Client: How does a nanobody grip a patch of helices and loops that offers mostly small nonpolar side chains, alanines and prolines, mixed with acidic and polar ones? That is the problem on this Class I SAM-dependent methyltransferase.

Target sequence: MFSAFRKYLLIPRLIRLSSAAPKDPRTAWDRFWGDIRSTGATGDVLWDSGSDHELNGYLPQMAQLDPSLPVVDVGCGNGSFTRLLAKHFPHALGLDYSANAVERARQESAGTTTASYAVCDMTAPDAAQTVATALEAAGWTGDANIFIRGVLHVLDRSGRAALAANLLPVVGTRGGVFLTETNFPGTPVDYVSHLGATRSSIPAPLEWAIRGLPMPGRFGAAQRAKAFAAADWNLIVEGSASIETRPLSNPSTPDLIPGYFALLRARQR

Starting nanobody: QVQLVETGGGLVQPGGSLRLSCTASGFTGIIRWMTWYRQAPGKQRELVAVIIVRANYTNYTDSVRGRFTISRDNTKNMVYLQMNSLKPEDTAVYYCNVNGSSSWGQGTQVTVSS

Predicted starting complex, target first:
């Protein structure tokens, strides 16, 4: 295997592809969702495997969440996990700051009466109000559970801290946060090579993400501890996760990205 | 049942300062966040500042960041808005809110006029 040296031959191509992405992350994500033609195992969205296998793997860790509370899916995208969560909680509220993502999530979820969606930037000053309003519209007041998949690793330090602070009024004393994030140990070149990129060939959903979006960051235990400060949050459990992509190399098998999960509750005072 | 009373508004020259106060009474639950909003004539009510009580975390809309400071008195269910470097575009009726409640006070008028 010549992968260590040959992967650096990707750098000029990655720079060229990523140079077209909007610098503002909100603009980049909204454009990305506006341009998607299809979703699921054969669609344009890299992180939409079209299966429930990943969520089913989290259920033992999520068992400590109160199942009588609604769940808020932060960064819901097209709603694929929101619809899965709606099978395990009495209501699932999907949030995304891309209006295009929310519109697609609503369209794809028309048959799921226990799912609803709202445009919300969880880092914004109005986040707590927006979540409260959206839950009330679905008939829910009080505490909620939080599910986060693939959001924190693309936020900077201040965005992560803002998100964590805004979740406190949502979870209250009864709710909890389950998060799962990509935590790839290598460079961006290592990441795309892991997903099958070579100097001559990049899988189409991966190329689409590179063209439209900023490269992902890392989110592990150190980043979780900084964002979810111990003064406000109690860590229940953490560990390694496997984040599914849609199938890339084998049409019947999702590819996997190394990840990190944690379960947290607001510290009681 | 929830009653909100805003005070501290007035007429001030550009560059001046005001400190708004809000008292919440009749609230029976746990206060989780408090906000200041403002509404200029003919415009929608807009968020100005928020404090997340548990984390003592504050955030602001961009137009006031660095000039306004939200704070609270934990013992008195009071929230304050210190407004510095006031501009004519800050002219509005200012309202406080608790937990996104549908209850509103009468507000306090802030007028910044040359």

Consultant: It has to cover nonpolar surface without stranding charged groups away from water. The structures here are modeled, so every effect on binding is a prediction, not a measurement. Numbering runs sequentially along each chain, not by an antibody scheme.

Client: For the first trial, does R32Y outperform the starting design?

Consultant: No, it is predicted to bind far worse. R32, in the binder's CDR1, forms a salt bridge with target D143, rests against target P169 and hydrogen-bonds to that proline's backbone. The variant has no reliable pose, perhaps because tyrosine cannot replace the charge.

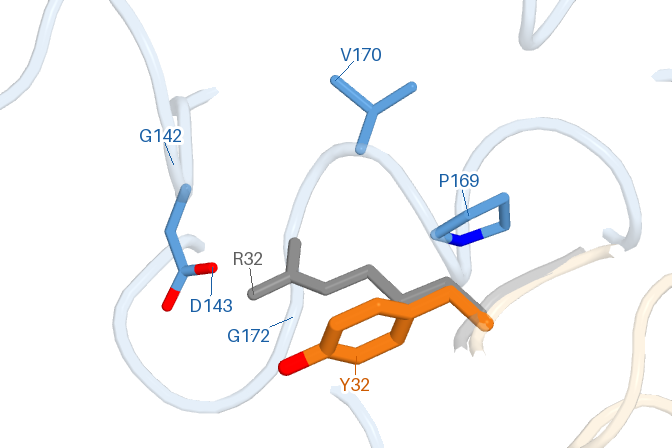
R32Y is laid onto the parent's pose near target D143 and P169, with the old side chain gray, the new one orange and target residues blue. The close-ups each come from a single predicted structure, whose polar contacts are dashed; the text counts only contacts that most of the models share.

Client: R32K, W33Y, V53T and A55P together: keep or toss?

Consultant: Toss; predicted binding falls sharply. Binder W33 covers target A128, Q129, A132 and P169, while binder V53 and A55 make little contact. A smaller ring might cover less, and proline might distort CDR2, but with four swaps and no dependable pose, the cause is unclear.

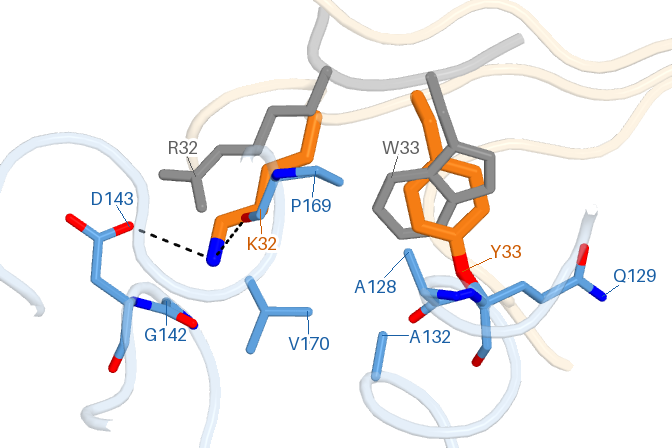
W33Y and R32K are shown with target A128, Q129, A132, D143 and P169.

Client: Does V50D with G100Y reduce the binder's hold?

Consultant: Yes, the modeled hold is much weaker. Binder V50 lies against target P125, and G100 in CDR3 grazes target Q129. The variant's placement is uncertain; a carboxylate beside proline or crowding by tyrosine could be responsible.

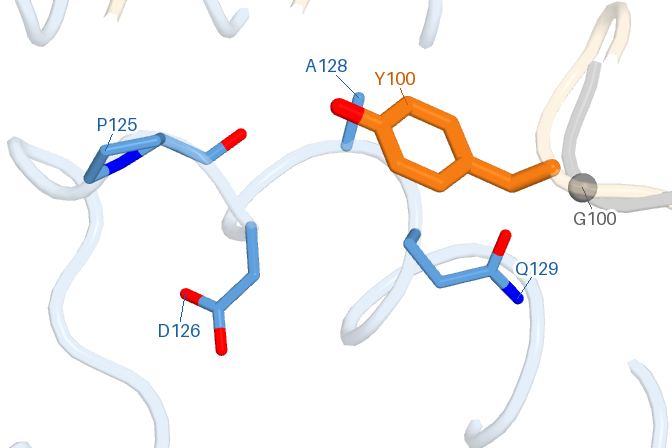
G100Y is overlaid on the parent's pose near target P125 and Q129.

Client: Is it correct that A55Y outperforms the parent sequence?

Consultant: No, it is expected to underperform badly. Binder A55 only brushes target L168 and D232. No convincing pose emerges with tyrosine, which suggests that light contact need not mean room for a ring.

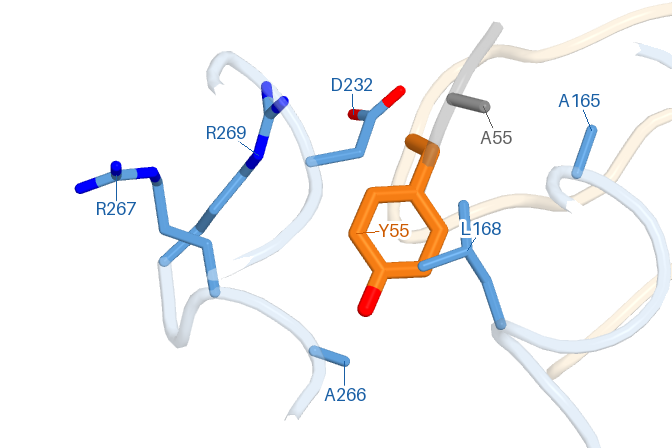
A55Y appears with target L168, D232 and R267.

Client: R54S with Y57E: keep or toss?

Consultant: Toss; computed binding is far worse, with no settled pose. Binder R54 leans on target L168 and hydrogen-bonds to the backbone of target R267, while binder Y57 covers target A162 and A165. Serine has less reach, and glutamate probably suits those methyl groups poorly.

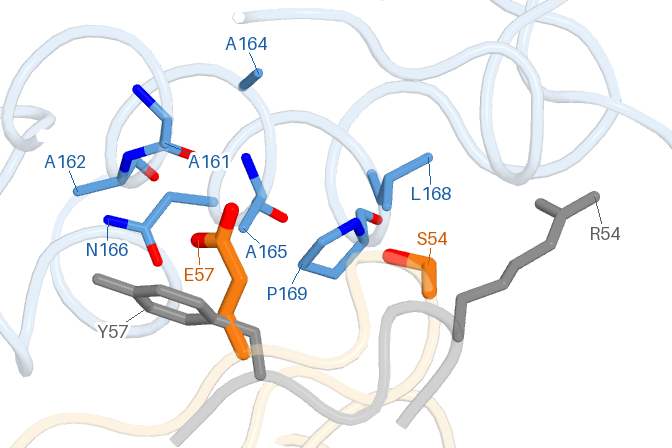
R54S and Y57E are laid onto the parent's pose beside target A162, A165 and L168.

Client: Does Y57W with G100R loosen the hold?

Consultant: Yes, greatly, in the prediction. Both swaps add bulk, one against target A162 and A165, the other near target Q129. Either might crowd the interface, but there is no trustworthy pose to show it.

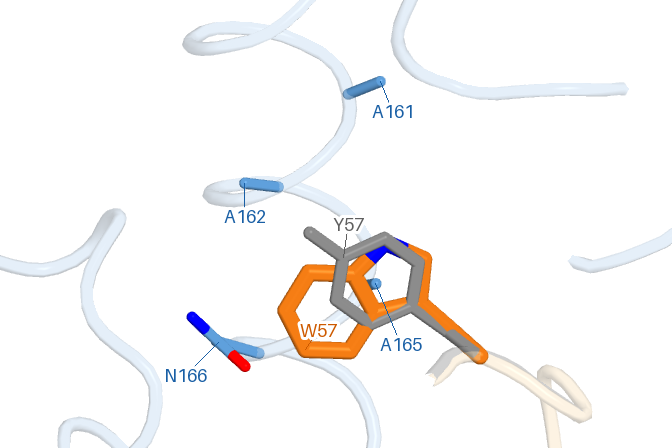
Y57W is overlaid on the parent's pose near target A162, A165 and N166.

Client: Does R54K with G100S beat the parent sequence?

Consultant: No, its predicted binding is far poorer, and its pose is unresolved. Lysine keeps the charge but may miss arginine's hydrogen bond to target R267. Alternatively, serine may restrict a CDR3 shape that glycine allows.

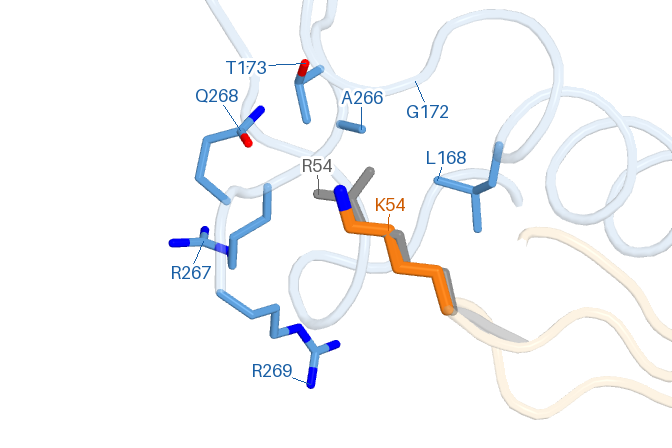
R54K is laid onto the parent's pose near target L168 and R267.

Client: Y57F with G100N: keep or toss?

Consultant: Toss; modeled binding drops steeply. Phenylalanine retains the ring that covers target A162 and A165, and binder G100 hardly meets the target. Those contacts don't explain the loss, and the variant has no reliable pose.

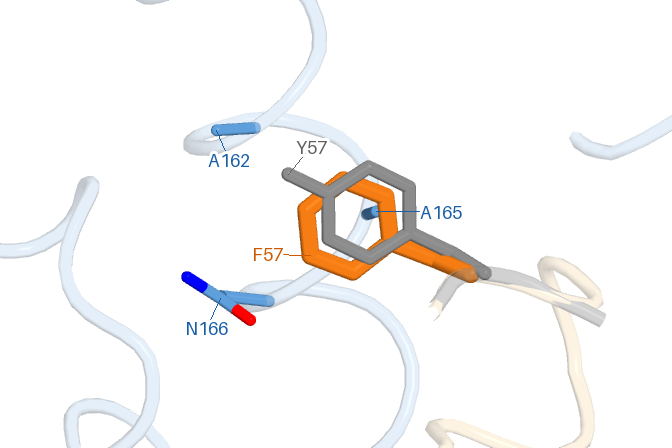
Y57F is overlaid on the parent's pose beside target A162, A165 and N166.

Client: Does R32S weaken the hold?

Consultant: Yes, the expected hold is far weaker, with no clear placement. Serine is neutral and probably too short to span target D143 and P169. Since tyrosine also fares badly, the missing positive charge is a plausible common cause.

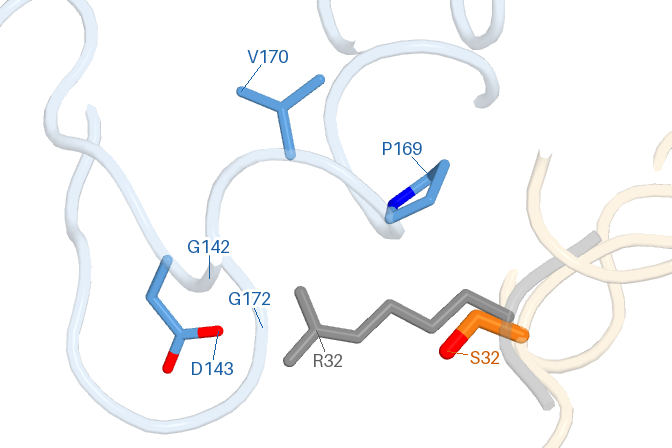
R32S is laid onto the parent's pose near target D143 and P169.

Client: Does R32Y with W33M outperform the parent sequence?

Consultant: No, it is predicted to fall far behind, without a dependable pose. It gives up the charge facing target D143 and the broad ring over target A128, Q129, A132 and P169. R32Y is damaging alone, so methionine's share is unknown.

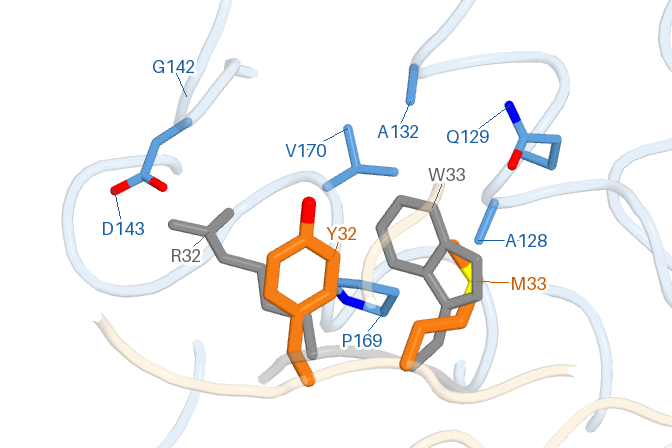
W33M and R32Y are overlaid on the parent's pose near target A132, D143 and P169.

Client: I52F with R54E: keep or toss?

Consultant: Either; predicted binding is about the same, so the parent sequence stays. Binder I52 touches target P169, and F52 adds target A128 and Q129. Binder E54 loses arginine's contacts with target L168 and R267.

The pose also shifts. Binder R32 leaves target D143 and P169 for a salt bridge with target E136, binder A55 meets target P169, and binder Y57 hydrogen-bonds to target N166. The gains may offset the losses.

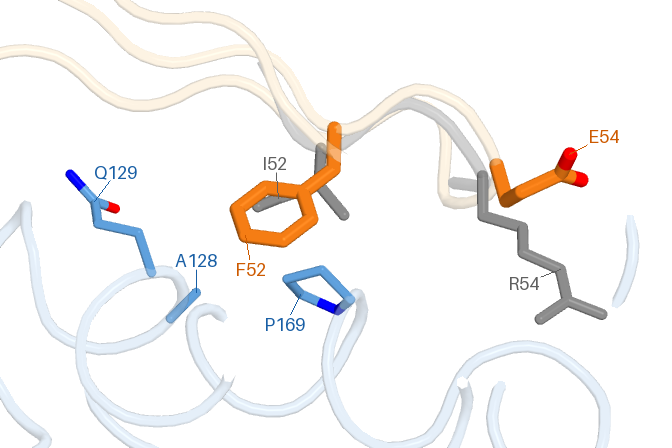
I52F and R54E are shown near target A128, Q129 and P169, with the old binder laid onto the new pose.

Client: Does R32K alone reduce the hold?

Consultant: No, the predicted hold becomes firmer, and this is now the parent sequence. Lysine keeps the salt bridge to target D143, along with the packing and backbone hydrogen bond at target P169. That supports a need for positive charge, though unchanged contacts don't explain the gain. It also suggests that R32K by itself is not what sinks the earlier four-swap trial.

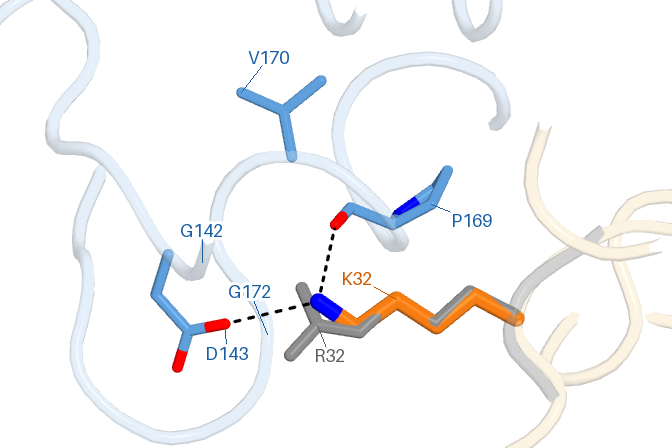
R32K is shown with target D143 and P169.

Client: Does adding R54I and N56S outperform that parent sequence?

Consultant: Yes, it is predicted to bind better, and both swaps carry forward. Binder I54 gives up the hydrogen bond to target R267 but still lies against target L168 and now meets target R269. A branched hydrocarbon plausibly suits the leucine. Binder position 56 has no steady contact before or after, though its contribution cannot be separated.

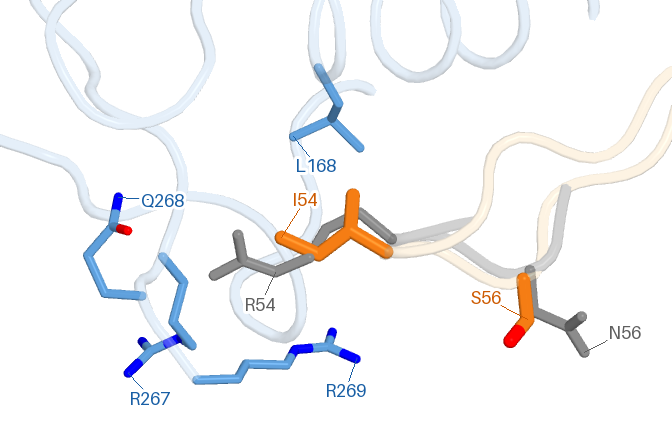
R54I and N56S appear with target L168, R267 and R269.

Client: I54Y, Y57W, N99H and G100I: keep or toss?

Consultant: Toss; computed binding worsens greatly, and no pose is convincing. Larger side chains at binder positions 54 and 57 may disrupt packing at target L168, A162 and A165. In this parent, binder N99 grazes target Q129 and binder G100 makes a backbone hydrogen bond to it, which the CDR3 swaps could disturb.

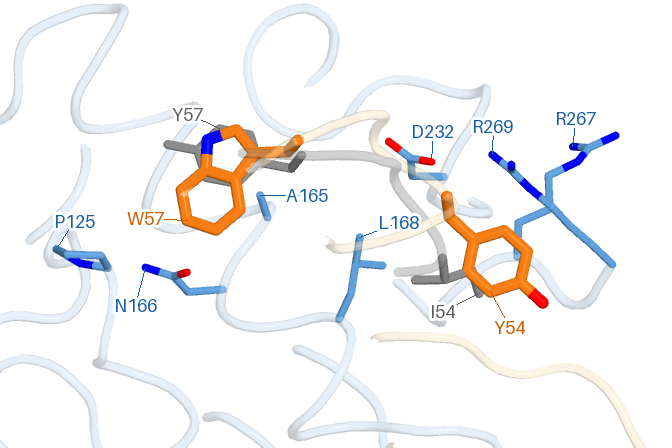
Y57W and I54Y are shown with target A165, L168 and R269.

Client: Do V50N, I52T, Y57I and G100R reduce the hold?

Consultant: Yes, the modeled hold is much reduced, and the pose is uncertain. Binder V50 covers target P125, and binder I52 now covers target A165 and P169, so polar replacements may suit them poorly. Losing the binder's Y57 ring or putting arginine beside target Q129 could also matter.

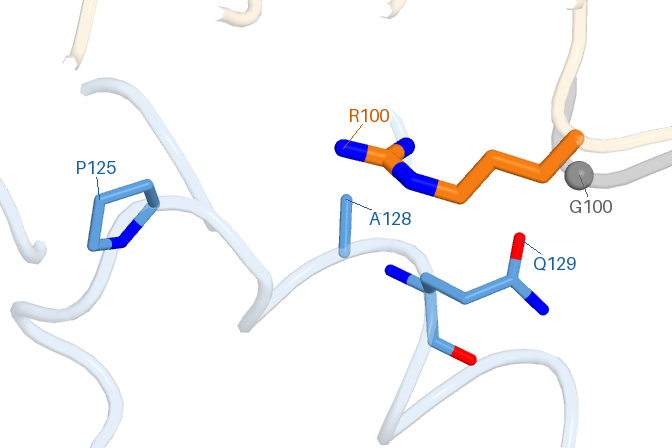
G100R is laid onto the parent's pose near target P125, A128 and Q129.

Client: Does the variant with I30P, N59D, G100A and S102K outperform the parent sequence?

Consultant: Yes, predicted binding improves, and all four swaps are kept. Binder S102 has no steady partner, whereas K102 forms a salt bridge with target E136. Binder D59 rests on target P125 as asparagine does, and binder position 30 still makes no steady contact. Binder A100 loses glycine's hydrogen bond and only brushes target Q129 and A132. The new charge pair is a plausible reason, but no trial isolates it.

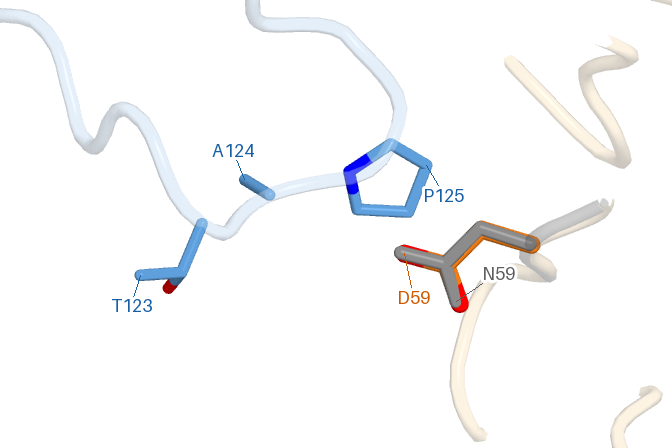
N59D is shown with target T123, A124 and P125.

Client: Which design is best overall?

Consultant: That last one, carrying I30P, R32K, R54I, N56S, N59D, G100A and S102K. It is predicted to bind far better than the start, with a confidently modeled interface.

Final sequence: QVQLVETGGGLVQPGGSLRLSCTASGFTGPIKWMTWYRQAPGKQRELVAVIIVIASYTDYTDSVRGRFTISRDNTKNMVYLQMNSLKPEDTAVYYCNVNASKSWGQGTQVTVSS

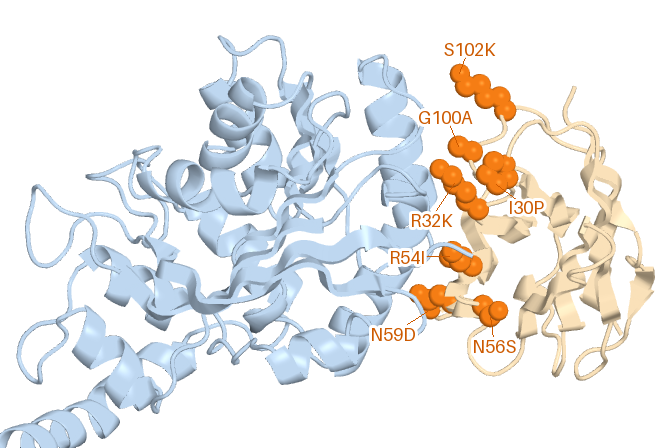
The whole final complex shows the target in pale blue and the binder in pale orange, with side chains that differ from the start as orange spheres.

Client: What does this target want from a binder?

Consultant: The predictions favor nonpolar cover for its prolines, alanines and leucine. In binder-to-target order, that means W33 on A128, Q129, A132 and P169; L47 and V50 on P125; I52 on P169; I54 on L168; and Y57 on A162 and A165. They also favor a positive charge at binder position 32 facing target D143, lysine over arginine, and probably a lysine at 102 facing target E136.

They disfavor neutral tyrosine or serine at binder position 32 and a bulky ring at 55. Polar residues at 50, replacements for W33 or Y57, and anything larger than alanine at 100 also look risky, though that evidence comes only from combined swaps.